# Reading the interface between a minibinder and a ribonuclease P protein

The target is the ribonuclease P protein component from Terriglobales: MPTPTPNALLRLRKHADYQRVYTSSRKQFSKQMSFFFSIRPEGRRSDTPGPRVGLTVGKVLGKAVDRNRIKRRLRECVRHHAQTLTHPVDVILHPRRTVLELESGHLEREIAQIFRTIQTTLNKAALQ

The starting design is an 86-residue minibinder: SNYAYFDRRMIRNMREVAKISPKFKKKFDRFLRARAEWRRRNGGREDEELDDEDGEEALERSPLHNFFLAVDEEDLKALDEAARRQ

A model of the two together, with the target as the first chain:
């Protein structure tokens, strides 16, 4: 392998990809956020082997400064734990307002748990 | 379309939940109004959605995205129950 760790964490950027995830999966809930995930359909647009993670930070979370800080903190945690996800999965994270005051260690642990849950679910589906 | 909306069964279930949950009805009515406005602005037919470096800005205009942000666990349970009655 040319690199021991995948460095590129791709973002889920296109509106159509968010819509596909929303309509092909069920909203799930964690303590500080809700999330969606869906295996990417085969095709030329799904040529990336690893995860893509999108963030949905609603206006209820505050002003632009607050929302940008939440996005920055989430992206850091996501990058740190992206290796947990070994499937071509698209993930959407939707933080609650409580994330504004959440310690970074707690946020890190919650993202780690969410990603483990996703990976376990996908591993089971692959065995079937 | 990138507004590959819910199938008719999903919309029917939402309508049923709206009859018995005023909280959900507000969310559903807002979604319907936003979708009508969005389609009016985009001519009723649309290209693929906006691609930008930060998908959040494009998503803030999306009625479907905003609807799924607003639904909670209680709403989802009600939708499941409505689906089972079909």

The site centres on the target helix running from His15 to Ser24. Target Arg13 and Lys14 precede it, a loop carrying Arg26, Lys27 and Phe29 follows it, and Phe36, Thr56 and His94 lie on strands. With the target's Lys59 and Arg75, this makes a basic surface interspersed with aromatic rings. All structures and binding effects here are computed, not measured in a lab.

## The long loop and the flanking helices

Owing to asparagine in place of binder Glu49 and phenylalanine in place of Leu64, the complex is predicted to be about as stable as before. The starting design has no reliable placement on the target, so there are no old contacts to compare. Phe64, in helix 4, rests against target Gln19, while Asn49 in the long loop finds no lasting partner. The start remains the working design, meaning the best so far and the basis of the next variant.

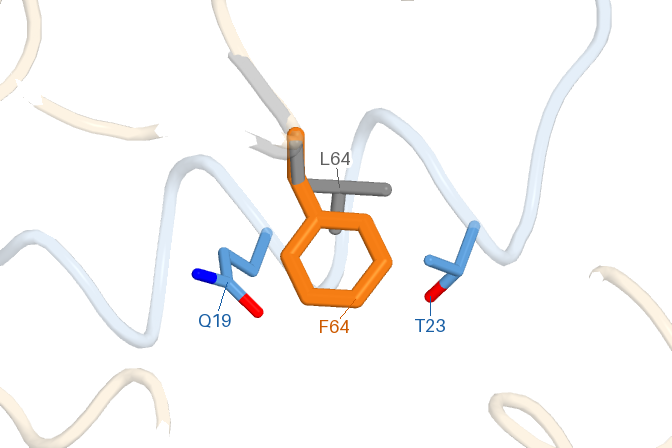
Phenylalanine in place of binder Leu64 near target Gln19 and Thr23, with the old side chain gray, the new one orange and target residues blue. These views use one predicted model apiece and draw its polar contacts as dashes; the text counts only contacts that most of the models share.

Carrying glutamine in place of Glu48, the binder is expected to attach with much the same firmness. This loop residue forms a main-chain hydrogen bond with the backbone of target His15, which requires no particular side chain. The swap is dropped.

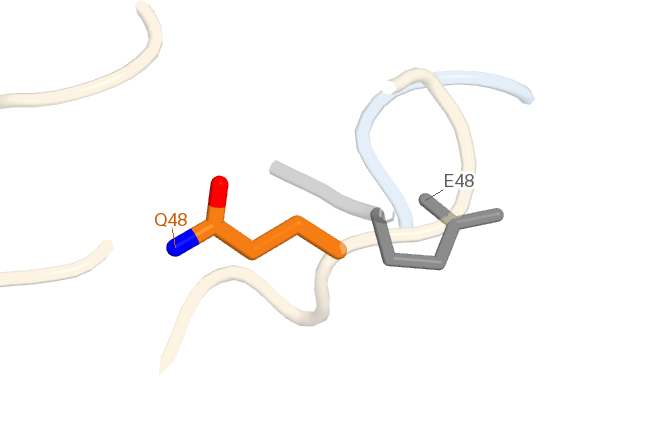
Glutamine in place of binder Glu48, with the old binder overlaid on the new pose and no target residue near enough to draw.

The short version for arginine in place of binder Phe6 and glutamine in place of Leu76: likely far better binding. Arg6, in helix 1, hydrogen-bonds to target Thr23 and lies against Ser24. Gln76, in helix 5, nestles among target Arg26, Lys27 and Phe29 and hydrogen-bonds to the Lys27 backbone. The old hydrophobic side chains cannot make such bonds, which plausibly explains the gain, though this variant cannot divide the credit. Both swaps enter the working design.

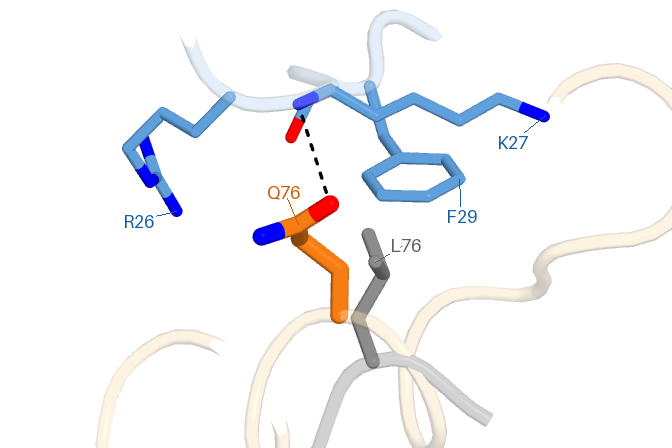
Glutamine in place of binder Leu76, beside target Arg26, Lys27 and Phe29.

Owing to glutamate in place of binder Asp47, the modelled complex strengthens. Aspartate sits against target Ala16, whereas glutamate hydrogen-bonds to His15 and leans on Gln19. The charge is unchanged, so the extra methylene probably supplies useful reach. The binder also shifts, bringing more of its loop into play: Glu48 meets target Arg20, Asp51 meets target Lys14, and Leu50 bonds backbone to backbone with target Ala16. Glu47 joins the working design.

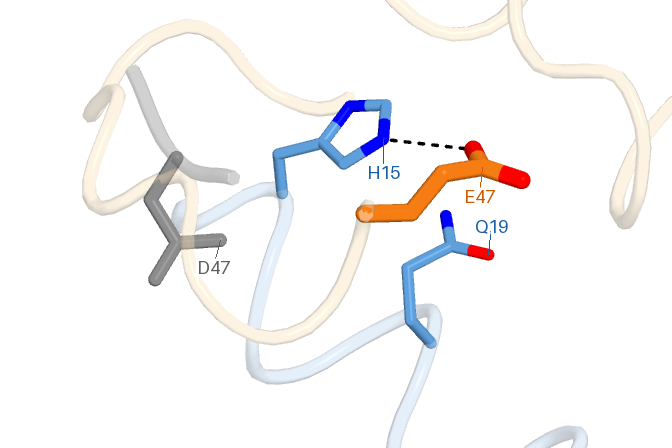
Glutamate in place of binder Asp47 near target His15 and Gln19, with the old binder overlaid on the new pose.

Carrying tyrosine in place of Arg6 and glutamate in place of Leu64, the binder is predicted to attach far less firmly. Tyr6 only grazes target Thr23, losing arginine's hydrogen bond. Glu64 still touches target Tyr22 and adds Gln19, but puts a charge where leucine offered a nonpolar surface. The pose moves, and binder Glu47 loses its hold on target His15 and Gln19. Either swap could be responsible, and neither is kept.

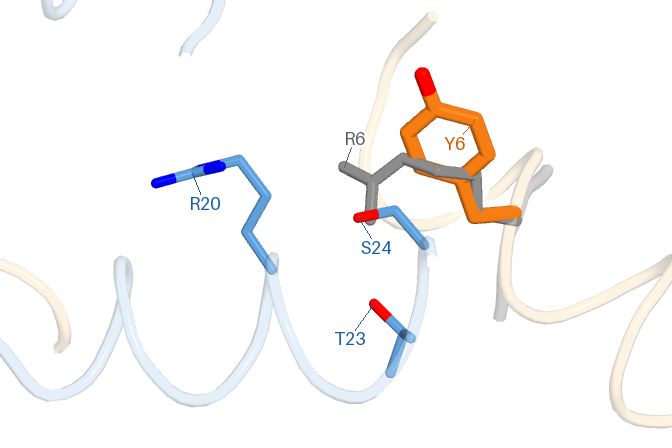
Tyrosine in place of binder Arg6, near target Arg20, Thr23 and Ser24.

The short version for proline in place of binder Glu47 and serine in place of Asp54: likely worse binding. Proline stays against target Gln19 but cannot reproduce the side-chain bond to His15, and the loop's contacts gained with Glu47 at target Lys14, Ala16 and Arg20 go too. Position 54 merely brushes target Arg13 either way, so proline is the likelier culprit, although it is not tested alone. The working design stands.

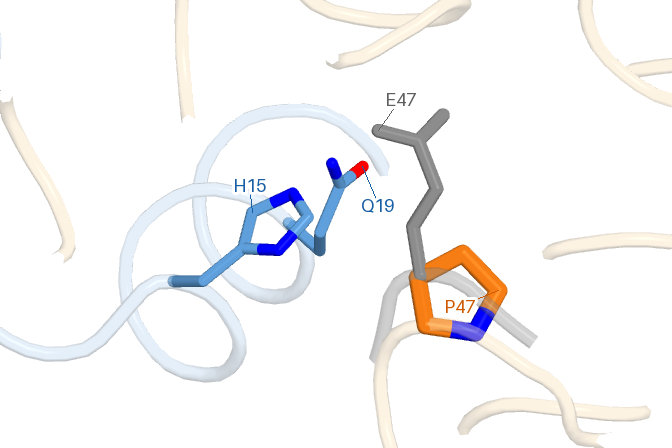
Proline in place of binder Glu47, beside target His15 and Gln19.

## The aromatic patch and the loop's acidic stretch

Owing to aspartate in place of binder Glu53 and methionine in place of Phe68, the complex is expected to hold about as before. Like phenylalanine, Met68 in helix 4 fits against target Tyr22 and Phe36 while its backbone bonds to Lys27. A flexible hydrophobic chain can apparently stand in for the ring. In the loop, Asp53 settles against target Lys14, which Glu53 only skims. Neither swap is adopted.

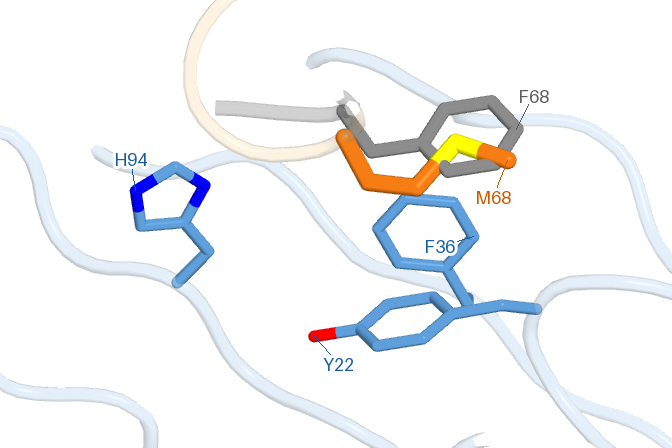
Methionine in place of binder Phe68, among target Tyr22, Phe36 and His94.

Carrying aspartate in place of Leu50, again with methionine in place of Phe68, the binder is predicted to attach about as firmly. Met68 behaves as before. Asp50 preserves the backbone bond to target Ala16 and adds a hydrogen bond to His15. Elsewhere, binder Glu60 gains a salt bridge to target Lys59 while binder Asp51 loses its bridge to Lys14. Gains and losses may cancel, and the working design is unchanged.

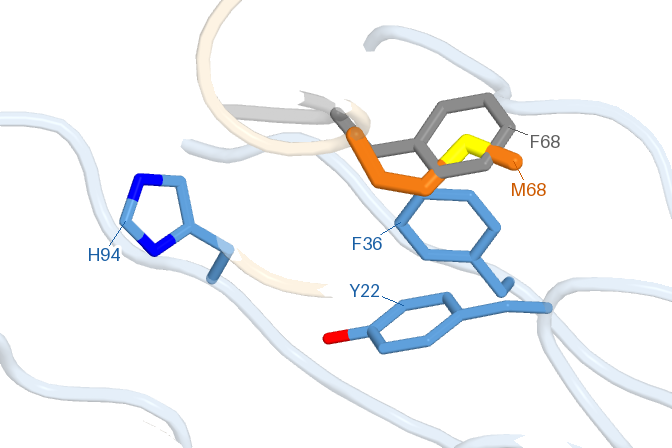
Methionine in place of binder Phe68 in the Asp50 variant, with target Tyr22, Phe36 and His94.

## Helix 3 and the loop leading into it

The short version for arginine in place of binder Glu60: likely no real change. Glutamate, in helix 3, lies along target Lys59 and hydrogen-bonds to its backbone, while arginine makes no consistent contact. Since even reversing the charge is tolerated, that interaction probably contributes little. Glu60 stays.

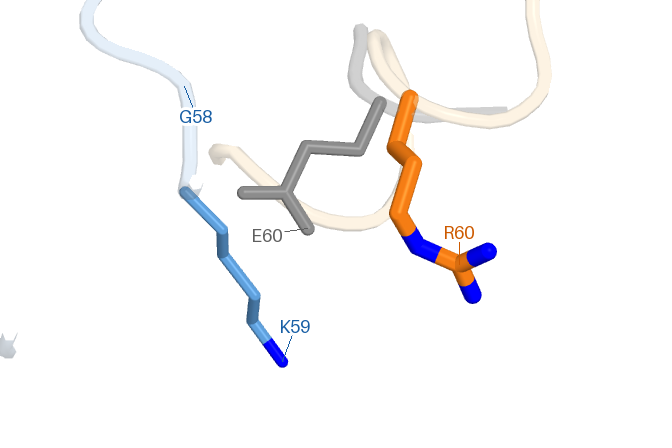
Arginine in place of binder Glu60, near target Gly58 and Lys59.

Owing to histidine in place of binder Glu47, the computed complex weakens. Histidine hardly reaches target His15, giving up the hydrogen bond there and the contact with Gln19. As in the proline variant, binder Glu48, Leu50 and Asp51 lose their respective links to target Arg20, Ala16 and Lys14. This lone swap suggests that glutamate's long, flexible, acidic side chain helps seat the whole loop. Glu47 is retained.

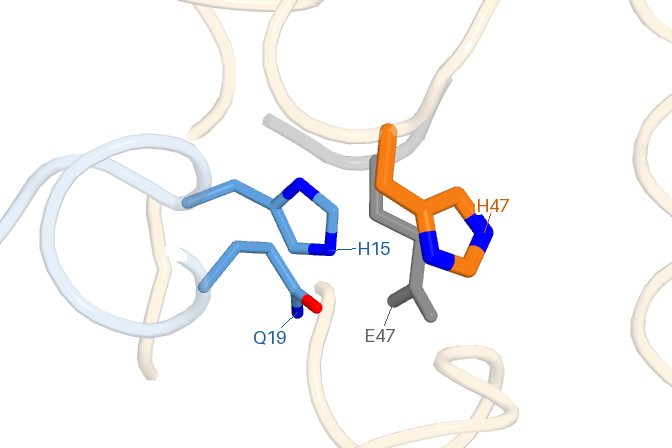
Histidine in place of binder Glu47, beside target His15 and Gln19.

Carrying asparagine in place of Glu48, the binder is expected to attach with roughly equal firmness. Glutamate spans target Gln19 and Arg20 and hydrogen-bonds to Thr23, whereas the shorter asparagine just brushes Ala16 and Gln19. Binder Asp51 also lets go of target Lys14. New contacts may compensate, as binder Tyr3 meets target Gln19 and Thr23, and binder Glu47 bonds to Gln19. The swap is not carried forward.

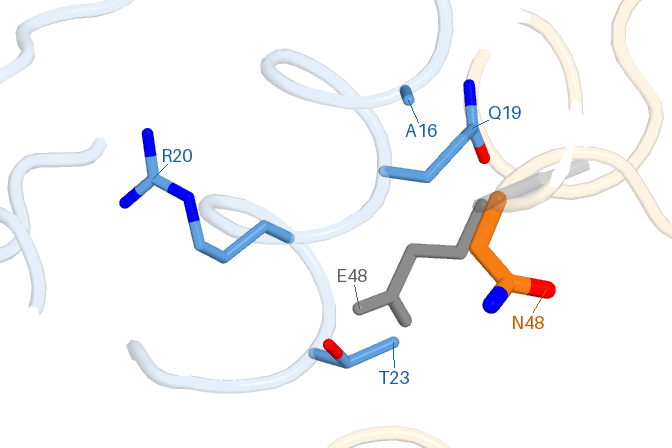
Asparagine in place of binder Glu48, near target Ala16, Gln19, Arg20 and Thr23.

The short version for aspartate in place of binder Glu53, this time alone: likely about the same binding. Both acids sit at the fringe of target Arg13 and Lys14, so shortening the side chain presumably has little to disturb. The working design keeps Glu53.

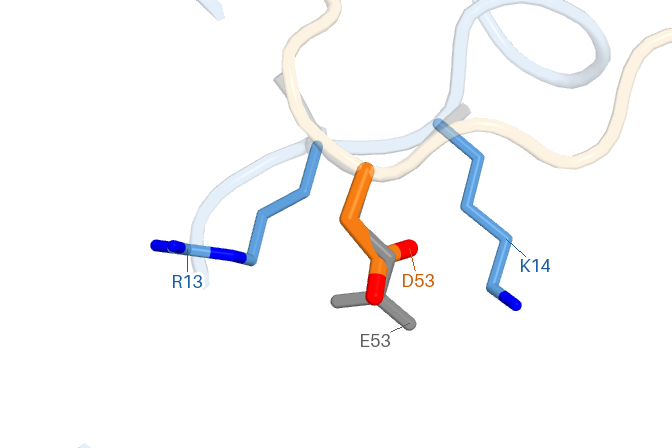
Aspartate in place of binder Glu53, near target Arg13 and Lys14.

Owing to glutamine in place of binder Glu60, the complex is predicted to stay about as stable. The neutral amide still lies against target Lys59 but no longer bonds to its backbone. Binder Asp51 loses its salt bridge to target Lys14, and binder Gly55 its backbone bond to target Arg13, apparently at little cost. This swap is also set aside.

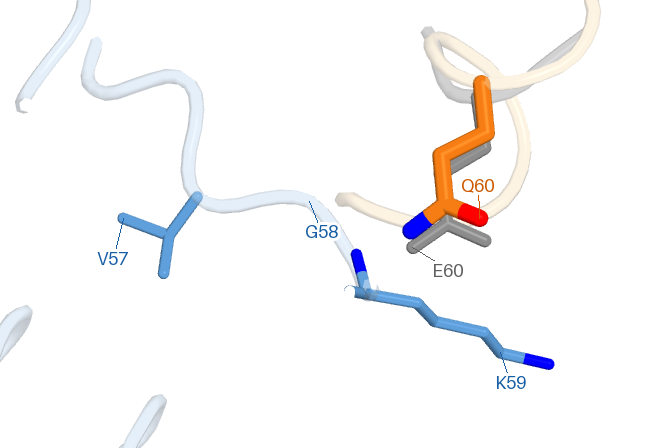
Glutamine in place of binder Glu60, beside target Val57, Gly58 and Lys59.

Carrying phenylalanine in place of Ala58 and proline in place of Glu60, the binder is predicted to attach less firmly. Despite its bulk, Phe58 only skims target His15, as alanine does, and Pro60 leaves target Lys59. Arginine gives up that contact harmlessly, so the cause probably lies elsewhere. Proline lacks a backbone amide hydrogen and may distort helix 3, or the new ring may crowd its neighbours. The binder's loop again loses contacts with target Lys14, Ala16 and Arg20, and both swaps are discarded.

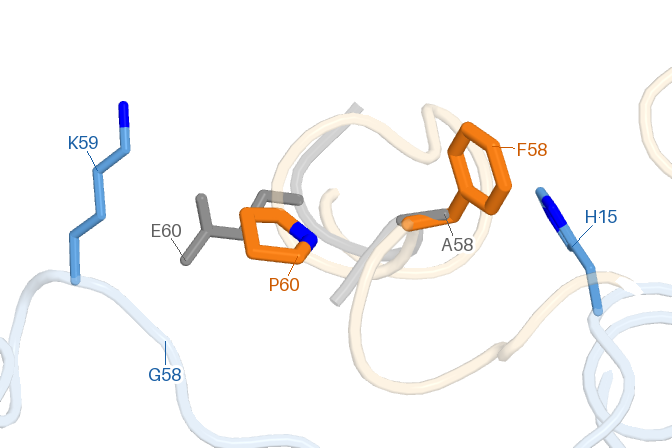
Proline in place of binder Glu60 and phenylalanine in place of Ala58, with target His15, Gly58 and Lys59.

The short version for histidine in place of binder Glu56 and glutamate in place of Ser62: likely worse binding. Glu56, in helix 3, forms a salt bridge with target Arg75, while the mostly neutral histidine makes only glancing contact with Leu55. Glu62, just past the helix, keeps serine's hydrogen bond to target Gln19 and also presses against it. Binder Glu47 loses contact with that same glutamine, and Leu50 loses its bond to target Ala16. The missing salt bridge or competition for Gln19 could explain the result. Neither swap is kept.

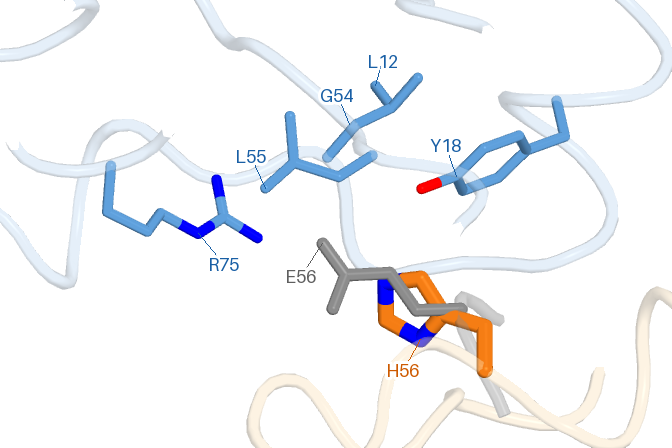
Histidine in place of binder Glu56, with target Leu12, Tyr18, Gly54, Leu55 and Arg75.

## Helix 5 and the target's Lys27 loop

Owing to lysine in place of binder Gln76, the modelled complex weakens greatly. Glutamine fits against target Arg26, Lys27 and Phe29 and bonds to the Lys27 backbone. Lysine still touches Arg26 but bonds to the backbone of target Thr23 and Ser25 instead. The binder shifts, pulling its Arg6 off target Thr23 and Ser24. A neutral amide that both donates and accepts hydrogen bonds probably suits this basic loop better than another positive charge. Gln76 stays.

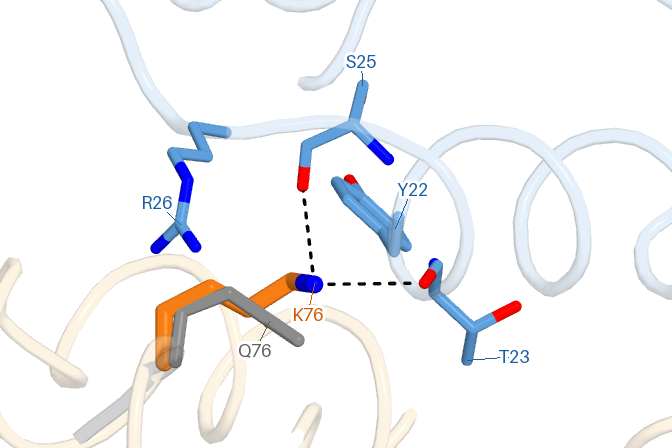
Lysine in place of binder Gln76 near target Tyr22, Thr23, Ser25 and Arg26, with the old binder overlaid on the new pose.

## The interface as a whole

The best design has arginine in place of Phe6, glutamate in place of Asp47 and glutamine in place of Leu76. Its interface is confidently modelled, and it is predicted to bind far better than the start.

Its sequence is: SNYAYRDRRMIRNMREVAKISPKFKKKFDRFLRARAEWRRRNGGREEEELDDEDGEEALERSPLHNFFLAVDEEDQKALDEAARRQ

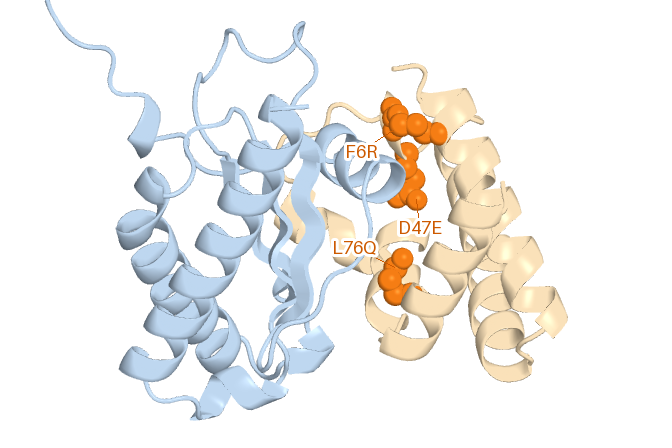
The whole final complex, with the target pale blue, the binder pale orange and binder Arg6, Glu47 and Gln76 as orange spheres.

The predictions favor polar side chains that hydrogen-bond near both ends of the target's His15 helix. Single swaps give the clearest support to glutamate at binder position 47, reaching target His15, and glutamine at 76, reaching the target's Lys27 backbone. Arginine at 6, facing target Thr23, also looks preferable to an aromatic ring, though it only ever changes alongside another residue. The backbone bond from binder position 50 to target Ala16 seems worth preserving, since several weaker variants lose it.

On the evidence of paired swaps, the predictions also favor keeping hydrophobic side chains at binder positions 64 and 68, against target Tyr22, and an acid at 56, opposite target Arg75. Binder positions 48, 53 and 60 are more forgiving. The choices to avoid are lysine at 76 and aspartate or histidine at 47, and, less certainly, proline at 47 or 60 and an acid at 62 or 64.